Student: The target is a PilT domain protein from Clostridia: MSLSGKIAVDANVILSAVIGGKAGRIFREATALEFVTVPAILDEVKKYLPVLAKKKGLSLGLMRSVLDLLPLTIASEETYADFLDQARVQVGNRDPDDVPLLALALSLACPVWSNDDDLKGLAEVKVYTTAELLAKRNTLIG

The starting design is a 63-residue minibinder: QSKKQKKMERMVKLVEDLIKELEKKGKLTEEIRRELLRILQDFIADFQGDDDDDYDNINISKL

Modelled complex:
């Protein structure tokens, strides 16, 4: 089995999980993985929850309950701080808001889970989409 | 629509009360968390119907 351990989680897959998308299956079924993220990603999720709830006609309270139940570990800044400069170089001219998540992935030597195509070109970090993780899900059960 | 919204509000109330009670009593195990998560995520998906597109590709810039 080639994928176990930690995976750094982007906001778009968390948002997918809280609205009933297929990311939810990975969070529930891939018990060999520990899902880790940074405070900036959680802040981004919380910022967009009300907008997404309104757009989809969903209760904000229900979406917050799902978010609270997700098996997320929030890394402290000291975990990845030493890798911020390296992550900034890797991001280059991409969105600088991705720097903390990439710094976390570098510090833990782990992949990133994101559906953002812009992250797929990174040289030092493997990025998995939800579809790719679903294709592997039988090997992700611990 | 009023009936559908009332179902949503009742689900929210039940889930919030259940989570609080389980936490208060120290009974919110990992297994129970996973089952609650499954139930809620299935409810949300069913609430929105069978539209499978774009649930998995949230583009934050479009929000």

Where do they meet?

Tutor: Two binder helices cover a hydrophobic patch including target Ile19, Leu58, Leu62, Val66 and Leu69, bordered by Arg28. The binder's tail extends toward target Leu15 and Tyr48. All structures and outcomes here are computed, not measured.

Student: Is binding better after M8R with R33Y, or not?

Tutor: It's predicted to be worse. In the parent sequence, our best so far, Met8 rests against target Leu58, Ser59 and Leu62, while Arg33 hydrogen-bonds to target Asp68's backbone. The variant has no reliable placement, and either change could be responsible.

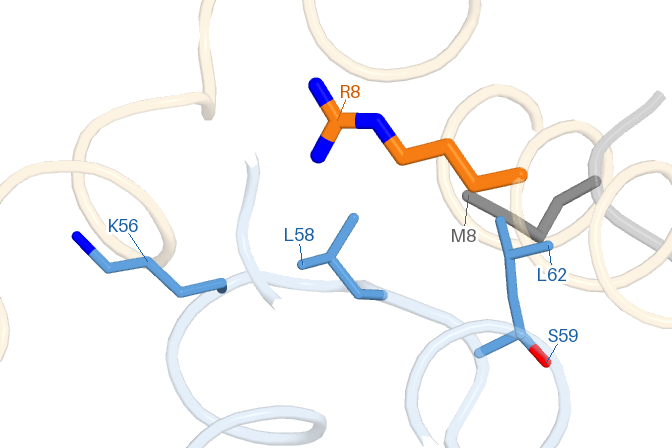
M8R, overlaid on the parent's pose near target Leu58, Ser59 and Leu62, with the old side chain gray, the new orange and the target blue. In every panel, a dashed line is a polar contact in that particular model; the text follows the consensus of the predictions, so the two can differ.

Student: Can I60M with L63F be regarded as beneficial?

Tutor: No, the pair is predicted to be inconsequential. In the tail, Met60 keeps isoleucine's contacts with target Leu15, Glu44 and Tyr48 but loses Ala11. Binder Phe63 meets target Tyr48 as leucine does. The parent sequence stays.

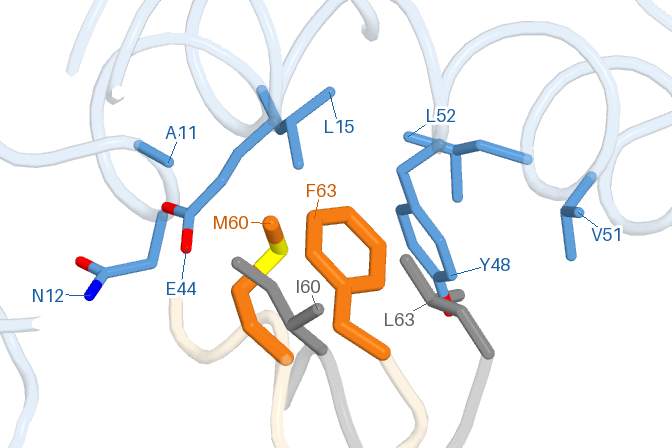
I60M and L63F near target Leu15, Glu44 and Tyr48.

Student: Does M8R alone lose or gain affinity?

Tutor: It loses predicted affinity. On the first helix, arginine gives up methionine's contacts with target Leu58, Ser59 and Leu62 and finds no lasting replacement. A charged group probably suits those leucines poorly.

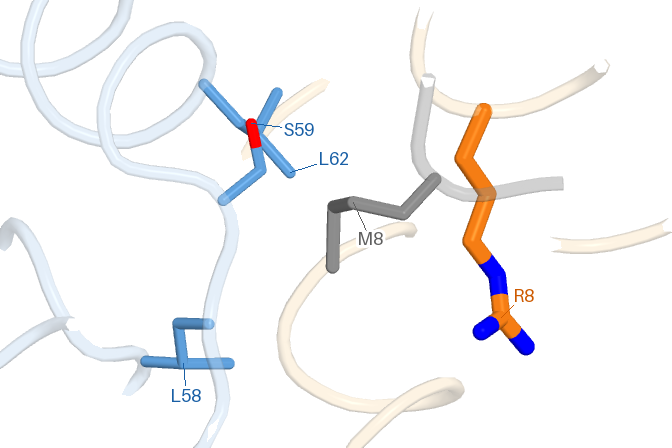
M8R near target Leu58, Ser59 and Leu62.

Student: Can K4R with L40A out-bind the parent sequence?

Tutor: Yes, it is predicted to, and both changes carry forward. Neither residue at position 4 holds a target contact. On the second helix, Ala40 only grazes target Leu62 and Val66, which leucine presses against, but binder Met11 and Val15 now reach target Leu62. Less bulk may let the first helix settle closer.

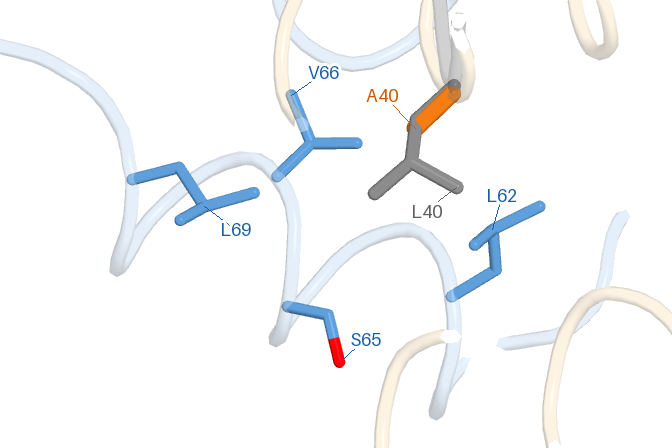
L40A near target Leu62 and Val66.

Student: Is binding better after D42Y with I60L?

Tutor: No, the prediction is far worse. In the parent, Asp42 skims target Arg28, and Ile60 nestles among target Ala11, Asn12, Leu15, Glu44 and Tyr48. The variant cannot be placed confidently, so contacts don't reveal which change hurts.

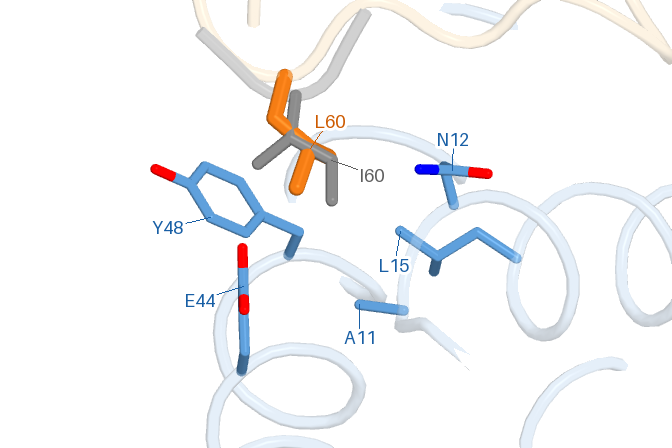
I60L near target Leu15, Glu44 and Tyr48.

Student: Is L37W beneficial for engaging the target?

Tutor: No, it is predicted to be highly detrimental. Binder Leu37, on the second helix, fits against target Arg28, Leu69 and Leu70. With tryptophan, no convincing arrangement emerges, perhaps because the ring is too large for that space.

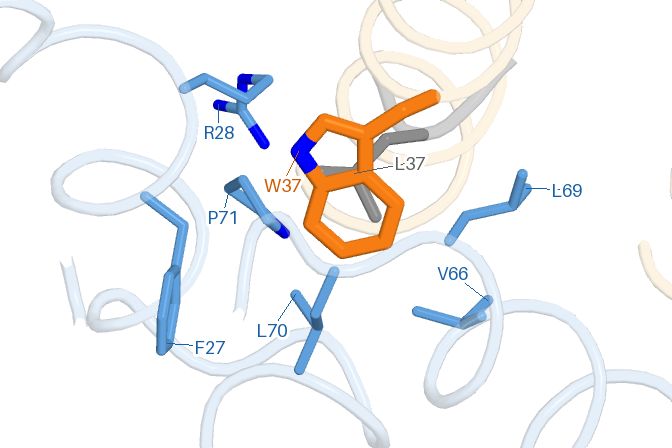
L37W near target Arg28, Leu69 and Leu70.

Student: Does I60Q gain or lose affinity?

Tutor: Neither, by prediction, so it isn't kept. Glutamine loses isoleucine's packing and merely brushes target Asn12, while binder Tyr55 loses its backbone hydrogen bond to target Ser16. This suggests that packing at position 60 contributes little.

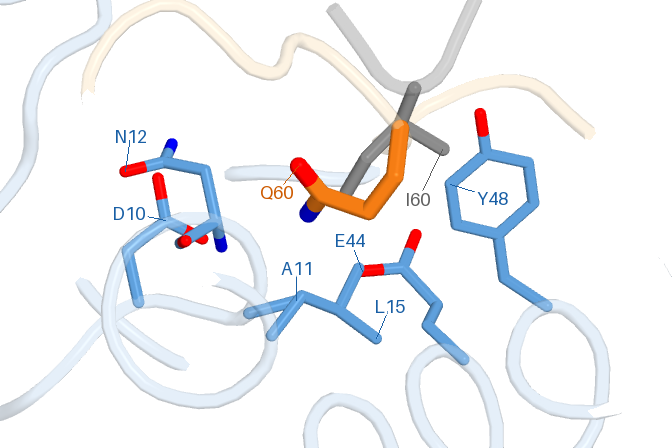
I60Q near target Asn12, Leu15 and Tyr48.

Student: Can V15Y with I44F out-bind the parent sequence?

Tutor: No, it ties in predicted binding, and the parent stays. Tyr15, like valine, touches target Leu62. On the second helix, Phe44 keeps target Ile19, Gly20 and Leu62, trading Leu58 for Val18 and Val66. Binder Glu16 and Leu28 gain contacts while Met8 loses its own, so the effects may cancel.

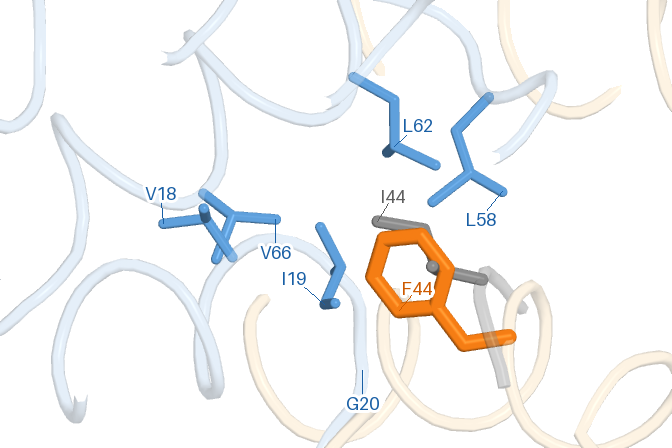
I44F near target Val18, Ile19, Leu62 and Val66.

Student: Is binding better after I44F with A45L, or not?

Tutor: It's computed to be far worse. Phe44 retains isoleucine's partners here, but Leu45 only skims target Gly20, where alanine sits snugly. Binder Met8 and Met11 both lose target Leu62. Two enlarged neighbors may shift the helices, though neither change is isolated.

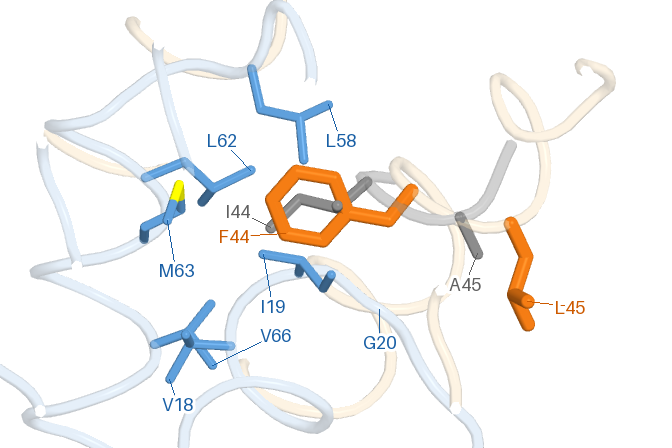
I44F and A45L near target Ile19, Gly20, Leu58 and Leu62.

Student: Can R33Y alone be considered beneficial?

Tutor: No, it is predicted to do great harm. Arg33, on the second helix, bonds to target Asp68's backbone and lies against target Leu69. Tyrosine probably cannot reproduce that flexible reach, and the variant finds no dependable position.

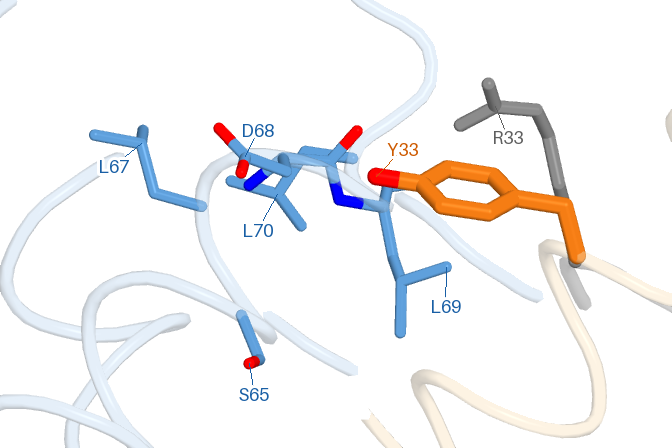
R33Y, overlaid on the parent's pose near target Asp68 and Leu69.

Student: Does L37E with I58N lose or gain affinity?

Tutor: It loses a great deal of predicted affinity. The parent's Leu37 contacts target Arg28, Leu69 and Leu70, and its tail residue Ile58 contacts target Leu15, Ser16 and Ile19. Polar replacements plausibly suit these largely hydrophobic spots badly, but the variant's placement is uncertain and the two effects can't be separated.

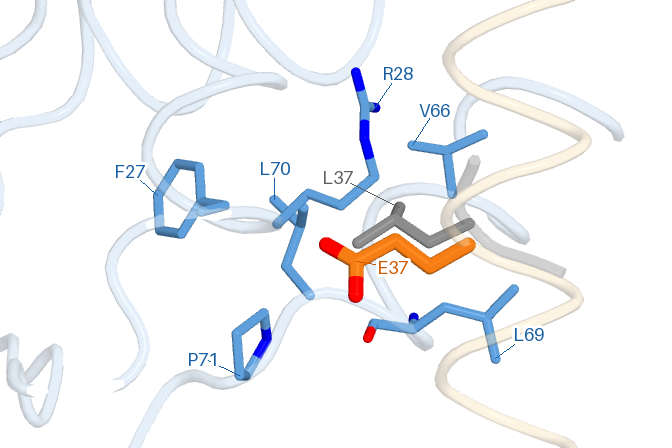
L37E near target Arg28, Leu69 and Leu70.

Student: Can Q41W with L63M out-bind the parent sequence?

Tutor: No, it is expected to fall short. On the second helix, Trp41 keeps glutamine's hydrogen bond to target Ala17's backbone but replaces the one to target Arg28 with packing. Met63 keeps target Tyr48 and loses Val51, and binder Met8 disengages. Any of these losses could matter.

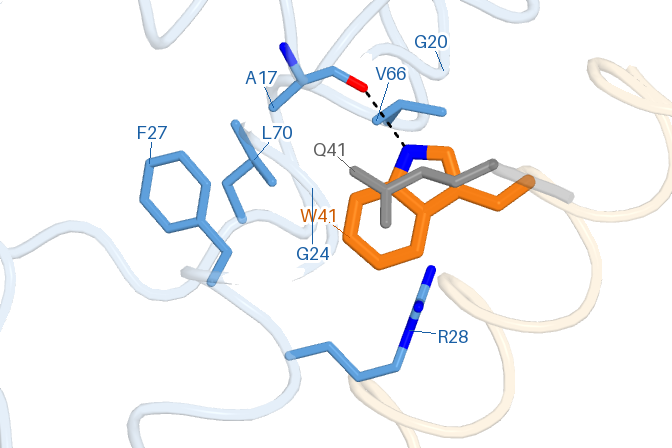
Q41W near target Ala17, Arg28 and Val66.

Student: Is binding better after A45V?

Tutor: Better, yes, in the prediction, and it joins the parent sequence. Like alanine, valine sits on target Gly20. Glycine has no side chain, so a modestly larger partner may cover its backbone more fully, though no new packing partner explains the gain.

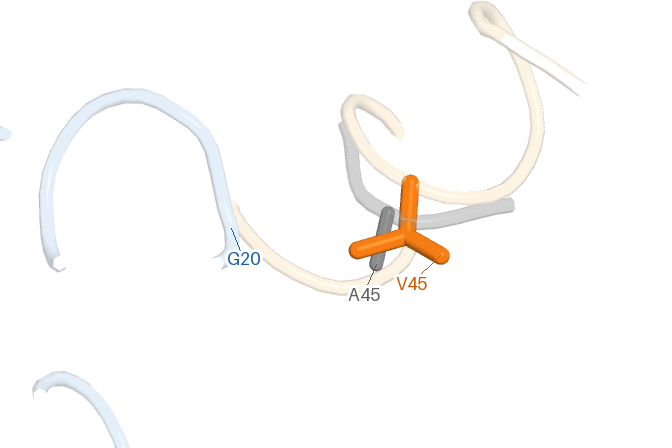
A45V near target Gly20.

Student: Can I44T be regarded as beneficial?

Tutor: No, it is modelled as severely detrimental. Threonine keeps target Ile19 and picks up Met63 but loses Leu58 and Leu62, and binder Met8 loses its contacts too. A smaller, polar side chain seems unable to bridge this hydrophobic patch.

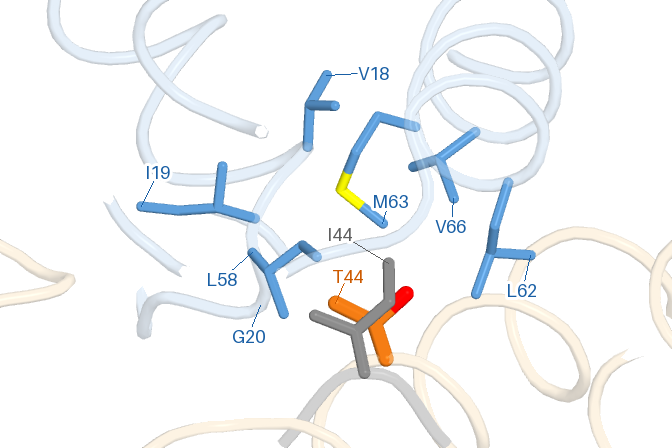
I44T near target Ile19, Leu58, Leu62 and Met63.

Student: Does A40L gain or lose affinity?

Tutor: It loses predicted affinity. Restored leucine presses on target Leu62 and Val66 again, while binder Met11 and Val15 lose target Leu62. Since binder Arg4 remains, this isolates the benefit of alanine and supports the idea that it makes room for the first helix.

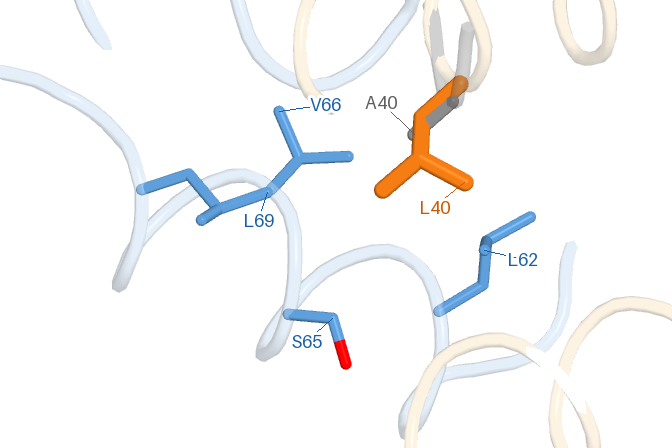
A40L near target Leu62 and Val66.

Student: Can R38K with Y55A out-bind the parent sequence?

Tutor: Yes, by prediction it can, and both changes are kept. On the second helix, Lys38 meets target Arg28 as arginine does. In the tail, Ala55 keeps the backbone bond to target Ser16 and contact with Ile19, but leaves Lys56. That lysine's salt bridge with binder Asp53 gives way to one with Asp54, and binder Gln48 loses its bond to target Ile19's backbone. Removing the ring may help the acidic stretch settle, but neither change can take sole credit.

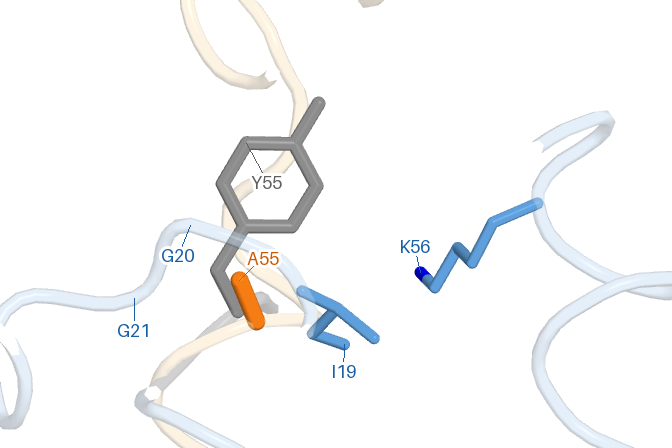
Y55A near target Ile19 and Lys56.

Student: Which design is best overall?

Tutor: The one carrying K4R, R38K, L40A, A45V and Y55A, predicted to bind far better than the start: QSKRQKKMERMVKLVEDLIKELEKKGKLTEEIRRELLKIAQDFIVDFQGDDDDDADNINISKL

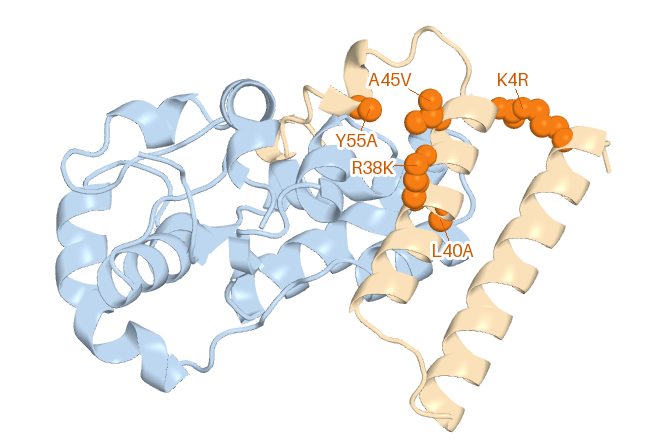
The final complex, with the target pale blue, the binder pale orange and side chains that differ from the start as orange spheres.

Student: What does this target want from a binder?

Tutor: The predictions favor hydrophobic side chains at binder Met8, Leu37 and Ile44 against the target's leucine-rich patch, with small Ala40 leaving room and Val45 covering target Gly20. They favor binder Arg33 bonding to the target backbone and, less certainly, Gln41 bridging target Ala17 and Arg28. In the tail, binder Ile58 supplies packing and aspartates pair with target Lys56, though neither is tested alone. Position 55 needs no ring, and position 60 tolerates glutamine.

They argue against arginine at binder position 8, tyrosine at 33, tryptophan at 37, leucine at 40 and threonine at 44, and against enlarging 44 and 45 together or making both 37 and 58 polar.